Researcher: The target is coenzyme PQQ synthesis protein D (PqqD) from Actinomycetes.

Target sequence: MERIEVDLHDRGNAAVLRLPPRRFPGVLIQGDSLSVLREDVELVRAALRAGDLVTAREWADHLGAELDALLGHYVAVLDRDGITLPFVRPPPPPGPTAGPAPDWAGDGG

Starting minibinder sequence: SSALRRAYRKNPTPEDNREELREIVQQFQRRLENAGGSDPADIARITARFKLLLKVLLRRVAAAQ

Computed backbone of the complex, before any changes:
């Protein structure tokens, strides 16, 4: 086990911290949260294999929301602390039903 | 988790559905315990996932009737 000092920008379940010698902070993802992210991908894949496009989209939207929450938290912390983002600032995430899904969920079949 | 993937196997029995439900509830409980109740946004996401797992299970059970 190694113990080191870090720059702690945010404390919590998805902590934001910088490990020396890294230039930019990272997001600490808890092991159970990481496992769930992988599981969400597998649920999308399983729904697609079953031809269940409604369920596949639901899991993809949920996975996207989980990632958007992590990234949004990271951006908010870096903005608060005056740190330049290490990537192009993303646009706001779309809503769960953005795009053509309502048309496909209707009577079209 | 592996039981959740097996939920799409052919002709799930009522016991298969009960086992999936048990795993859904256990995962929800474990995730709440691990979160420590500290961040409402995390609790909301854990809860939303639990509800989606239930919704998908119930929809699949209803379709099999």
């Amino acid at each position: 086990m190694e113990r080191i000092e870090v720059d702690l920008h945010d404390r919590g379940n998805a902590a934001v911290l910088r490990l020396p010698p890294r230039r930019f902070p990272g997001v600490l993802i808890q092991g159970d949260s990481l496992s769930v992210l992988r599981e969400d991908v597998e649920l999308v894949r399983a729904a697609l294999r079953a031809g269940d496009l409604v369920t596949a989209r639901e899991w993809a939207d949920h996975l996207g929301a989980e990632l958007d929450a992590l990234l949004g938290h990271y951006v908010a912390v870096l903005d608060r602390d005056g740190i330049t983002l290490p990537f192009v600032r993303p646009p706001p995430p779309p809503g769960p039903t953005a795009g053509p899904a309502p048309d496909w969920a209707g009577d079209g079949g | 988790s592996s039981a959740l993937r097996r939920a799409y196997r052919k002709n799930p029995t009522p016991e298969d559905n009960r086992e999936e439900l048990r795993e859904i509830v256990q995962q929800f409980q474990r995730r709440l315990e691990n979160a420590g109740g500290s961040d409402p946004a995390d609790i909301a996401r854990i809860t939303a996932r639990f509800k989606l797992l239930l919704k998908v299970l119930l929809r699949r059970v209803a379709a099999a009737q």

Modeller: All structures, and all verdicts on whether binding rises, falls or holds, are computed rather than measured.

Researcher: What do S1K, L4K and R49V together do to the starting binder?

Modeller: They rank far worse, so the starting design remains the current lead. Binder S1 and L4 only graze target E39, but binder R49 forms salt bridges with target E39 and D40 and lies against V36, W59 and H62. Losing that arginine is the likeliest cause, though the candidate cannot be placed reliably on the target.

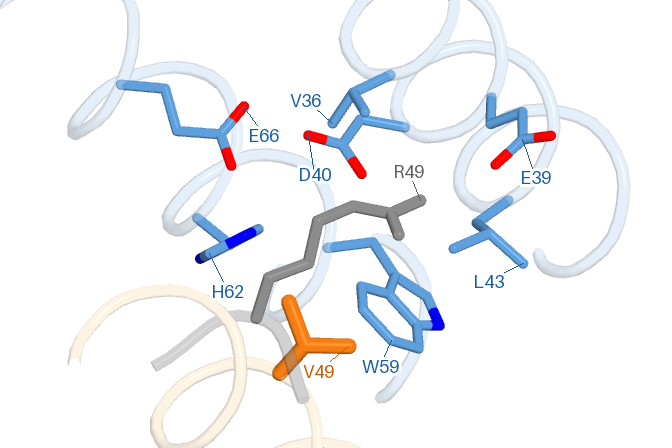
Binder R49V near target V36, E39, D40, W59 and H62, with the old side chain gray, the new one orange and target residues blue. Dashes in these pictures mark polar contacts in a single prediction; the description keeps to bonds found in a majority of the models.

Researcher: What about D42Y, in the binder's third helix?

Modeller: It is predicted to boost binding greatly and becomes the current lead. The aspartate touches and hydrogen-bonds to target N13. Tyrosine still rests on N13 but hydrogen-bonds to target S33, so its longer, hydroxyl-tipped side chain probably helps by spanning both residues.

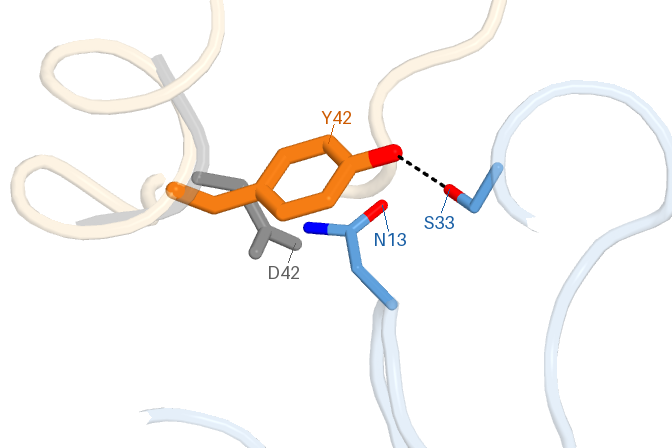
Binder D42Y beside target N13 and S33.

Researcher: And L52W, further along that helix?

Modeller: That ranks far worse, and leucine stays. Both side chains meet target E58, W59 and H62, but the bulky indole seems to disturb its neighbours. Despite new contacts elsewhere, binder R45 loses target A69, binder R49 loses target W59, and binder K55 loses its salt bridge to target E58.

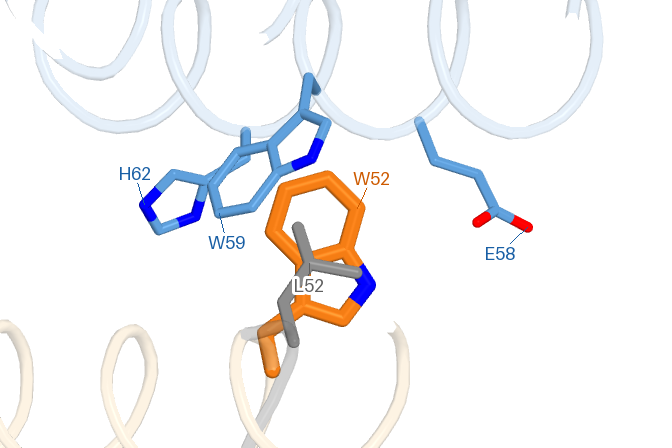
Binder L52W with target E58, W59 and H62.

Researcher: How does the loop substitution G36I fare?

Modeller: It is predicted to be deleterious and is dropped. The binder's glycine hydrogen-bonds through its backbone to target N13, whereas isoleucine makes no lasting contact. A branched side chain may disfavor the loop shape that this bond needs.

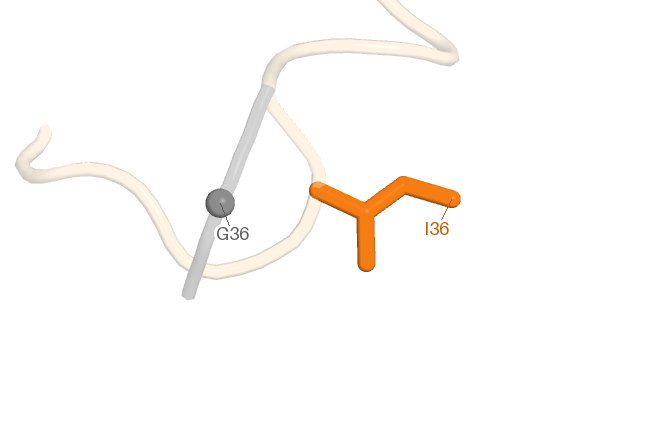
Binder G36I, with the old binder laid onto the new pose and no target residue near enough to draw.

Researcher: Suppose Y8W, R31N and L52V come together.

Modeller: Predicted binding falls sharply, and none is kept. Binder Y8 covers target A46, A47 and A50 and hydrogen-bonds to D52, while binder R31 bonds to target S33 and touches V36. Neither replacement holds a contact. Valine at binder 52 keeps target W59 and H62 but no longer reaches E58. With all three helices changed, the blame cannot be divided.

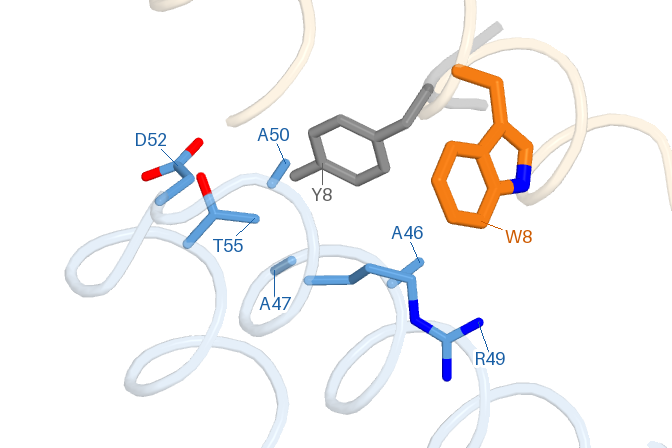
Binder Y8W near target A46, A47, A50 and D52.

Researcher: What happens with Q27H, R31L and L52K?

Modeller: This candidate ranks far below the current lead and is discarded. It has no trustworthy pose, so only the old contacts offer clues. Binder Q27 and R31 hydrogen-bond to target E39 and S33 respectively, and leucine's side chain cannot make such a bond. L52K also puts a charge where a nonpolar residue meets target W59.

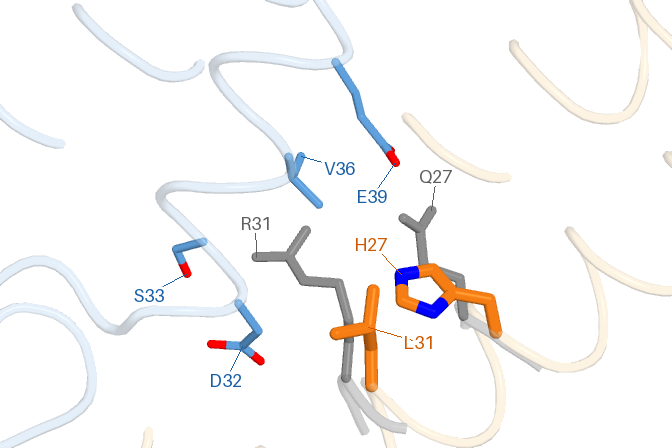
Binder R31L and Q27H, laid onto the earlier design's pose, with target D32, S33, V36 and E39.

Researcher: How about L4V, G36D and V56I?

Modeller: The trio is predicted to be beneficial and joins the current lead. Binder L4 only brushes target E39 and L43, whereas valine settles against E42, L43 and A46. Isoleucine at binder 56 keeps target T55 and adds W59, and binder D36 preserves the backbone bond to target N13. Closer nonpolar packing plausibly outweighs the lost hydrogen bond between binder Y8 and target D52.

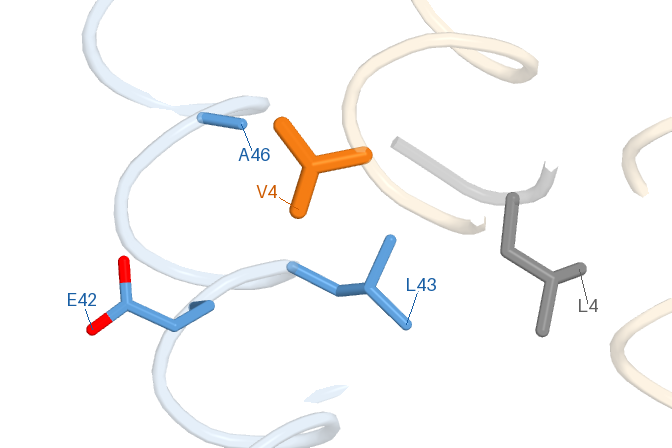
Binder L4V with target E42, L43 and A46, the old binder laid onto the new pose.

Researcher: Does E23D, in the second helix, change anything?

Modeller: It is predicted to be neutral, so the binder keeps E23. Neither acid has a persistent target contact, and the charge is the same.

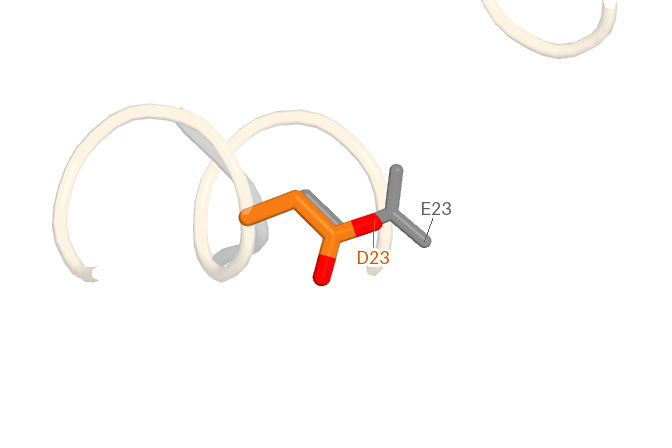
Binder E23D, with no target residue close enough to show.

Researcher: And reverting the loop with D36G?

Modeller: The ranking is about level, and D36 stays. Either binder residue makes the backbone bond to target N13. This suggests that the earlier gain comes from L4V, V56I or both.

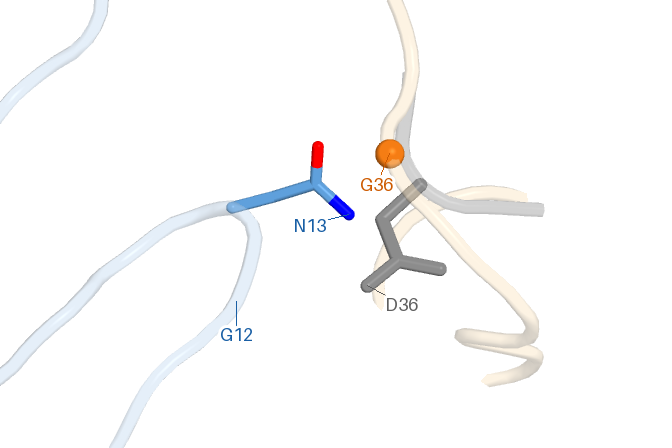
Binder D36G beside target G12 and N13.

Researcher: What is the verdict on A3I, Y8F and T47K?

Modeller: They rank better and are all carried forward. Binder I3 touches target E39, though it gives up alanine's contact with L43. Binder F8 covers target A46, A47 and A50 as tyrosine does, and those methyl groups need no hydroxyl. Binder position 47 has no stable contact either way. Elsewhere, binder R31 gains a salt bridge to target D32, while binder V4 loses target A46. The bridge may help, but no single substitution can take the credit.

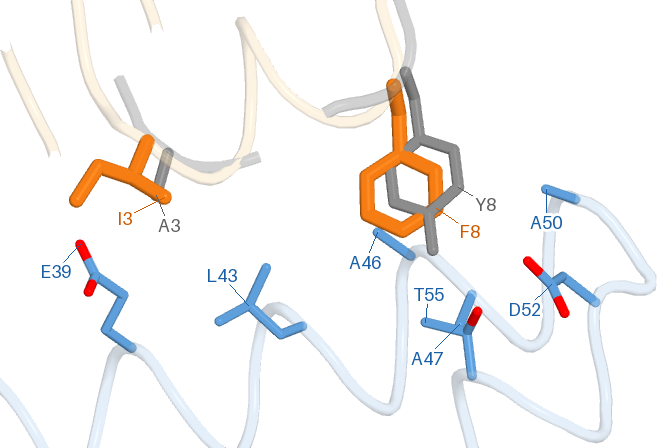
Binder Y8F and A3I with target E39, L43, A46, A47 and A50.

Researcher: Where do V4F, P12R and I56H land?

Modeller: They rank worse and are set aside. Phenylalanine at binder 4 keeps target L43 but trades E42 for E39, and binder 12 stays off the interface. Histidine at binder 56 retains target T55 and W59 and hydrogen-bonds to E58, while binder R59 loses its salt bridge to that glutamate. This may be a poor exchange, though V4F could also contribute.

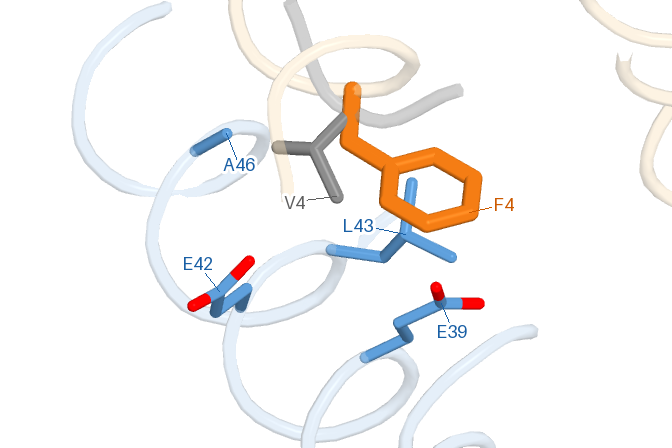
Binder V4F near target E39, E42, L43 and A46.

Researcher: Consider F8Q, R49N and L52Y.

Modeller: The set is predicted to be strongly deleterious, leaving the current lead unchanged. No dependable pose emerges. Presumably glutamine suits the target's alanine patch poorly, asparagine cannot replace the salt bridges to target E39 and D40, and tyrosine may crowd target W59 and H62.

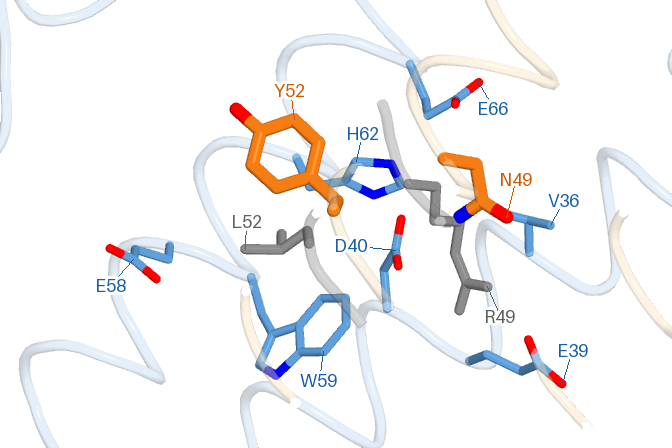
Binder R49N and L52Y with target E39, D40, E58, W59 and H62.

Researcher: What does R59K do alone?

Modeller: It is predicted to diminish binding, so arginine is retained. Binder R59 hydrogen-bonds to target T55 and forms a salt bridge with E58, while lysine merely skims target V54 and T55. Positive charge alone appears insufficient, perhaps because arginine's longer reach and broad guanidinium group let it serve both partners.

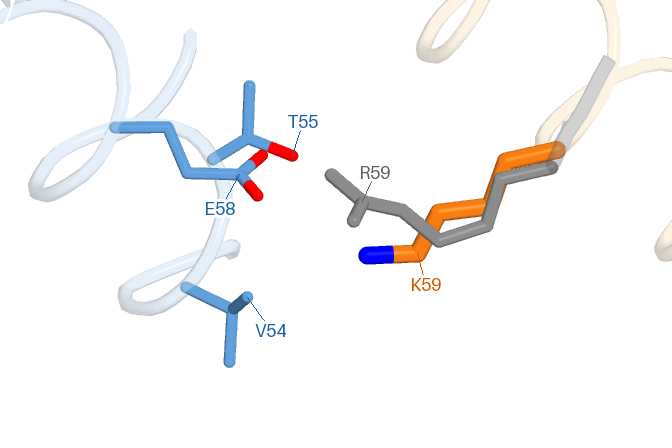
Binder R59K beside target V54, T55 and E58.

Researcher: And R31F with N34K and R59L?

Modeller: That candidate ranks much worse and goes no further. Binder F31 lies against target D32 and V36 but lacks arginine's salt bridge to D32 and hydrogen bond to S33. Binder K34 hardly reaches target D32, to which asparagine hydrogen-bonds, and binder L59 lets go of target T55 and E58. The combined loss of polar links probably explains the drop.

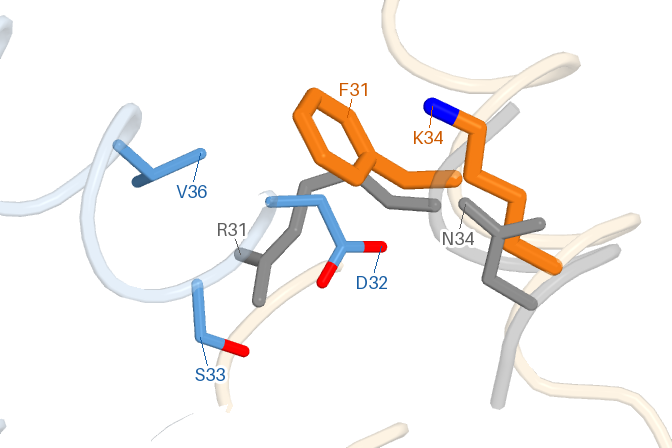
Binder R31F and N34K with target D32, S33 and V36.

Researcher: How do D36G, Y42E and I56P compare with the current lead?

Modeller: They rank far worse, and none is adopted. Binder E42 hydrogen-bonds to target N13 but lacks tyrosine's link to S33. Binder P56 loses target T55 and W59, and proline may distort the helix, since binder R59 also loses its partners. Even binder G36, neutral by itself, misses target N13 in this setting.

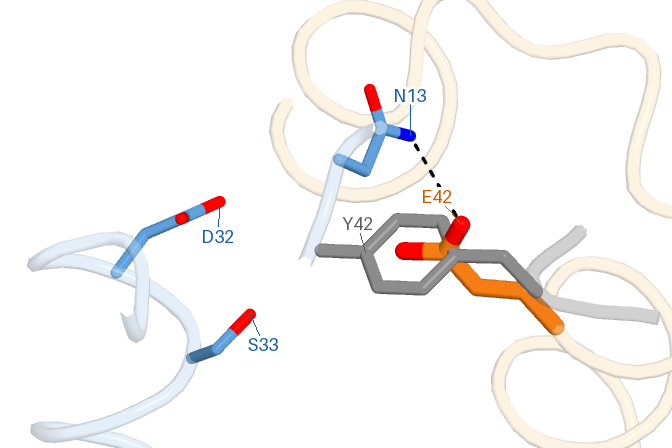
Binder Y42E near target N13, D32 and S33.

Researcher: What about I3L, in the first helix?

Modeller: Predicted binding is essentially unchanged, and I3 remains. Both isomers rest against target E39, so the position of the branch seems unimportant. An added hydrogen bond from binder S1 to target E39 brings no evident gain.

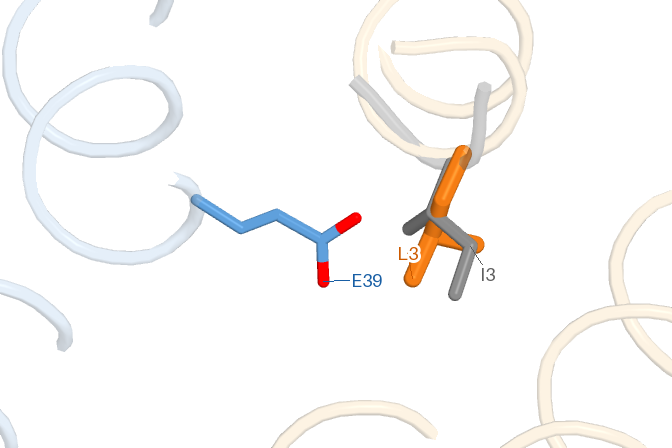
Binder I3L beside target E39.

Researcher: What follows from N34D, D36A and Y42H?

Modeller: Binding is expected to diminish, so the current lead stands. N34D replaces a hydrogen bond to target D32 with a nearby like charge, which probably repels it. Binder A36 loses the backbone bond to target N13, and binder H42 engages N13 without bonding to target S33. Any of these could contribute.

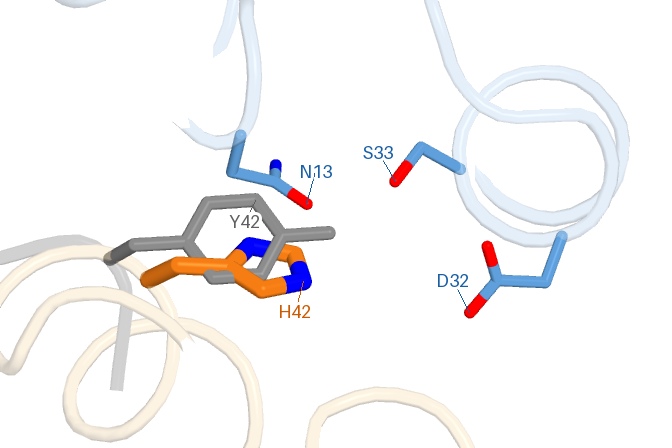
Binder Y42H with target N13, D32 and S33.

Researcher: And R49Q by itself?

Modeller: It is predicted to be highly deleterious and is not kept. Glutamine still hydrogen-bonds to target E39 and D40 and touches W59, but both salt bridges go, along with the contacts to target V36 and H62. Binder R31 shifts from target D32 and S33 to E39, and binder N34 loses D32 too. Neutral hydrogen bonds apparently cannot replace arginine's charge and reach at this acidic pair.

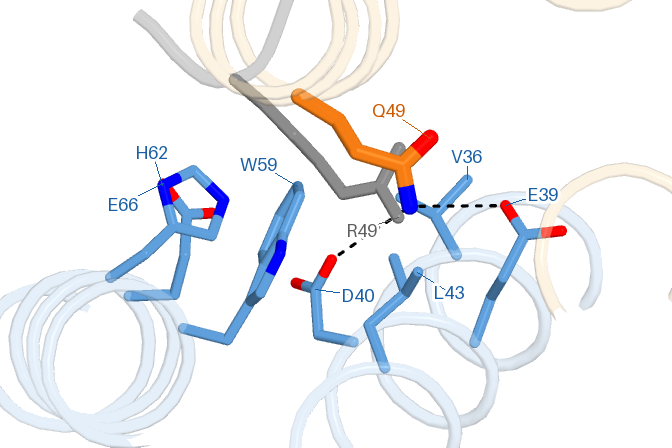
Binder R49Q among target V36, E39, D40, W59 and H62.

Researcher: Which design is best overall?

Modeller: The one carrying A3I, L4V, Y8F, G36D, D42Y, T47K and V56I. It ranks far better than the start, and its interface is predicted with confidence.

Final sequence: SSIVRRAFRKNPTPEDNREELREIVQQFQRRLENADGSDPAYIARIKARFKLLLKILLRRVAAAQ

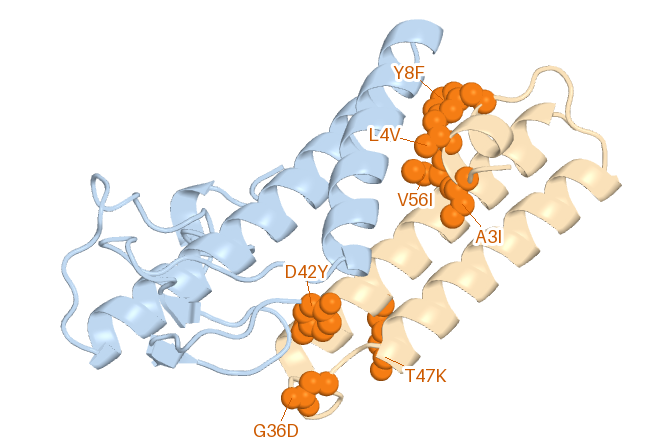
The whole final complex, with the target pale blue, the binder pale orange and side chains that differ from the start as orange spheres.

Researcher: So what does this target want from a binder?

Modeller: The predictions favor arginines facing its acids: binder R49 at target E39 and D40, binder R59 at target E58 and T55, and, on less direct evidence, binder R31 at target D32. Binder Q27, N34 and K55 add polar links. Near target N13 and S33, they favor tyrosine at binder 42, with glycine or aspartate at 36.

Nonpolar packing completes the modelled interface: binder V4 on target L43, binder F8 over the alanine patch, and binder L52, L53 and I56 around target W59.

The predictions argue against neutralizing binder 49, or placing lysine at 59, tryptophan at 52 or isoleucine at 36. Proline in the third helix and an acid beside target D32 also look unfavorable, though each appears only alongside other substitutions.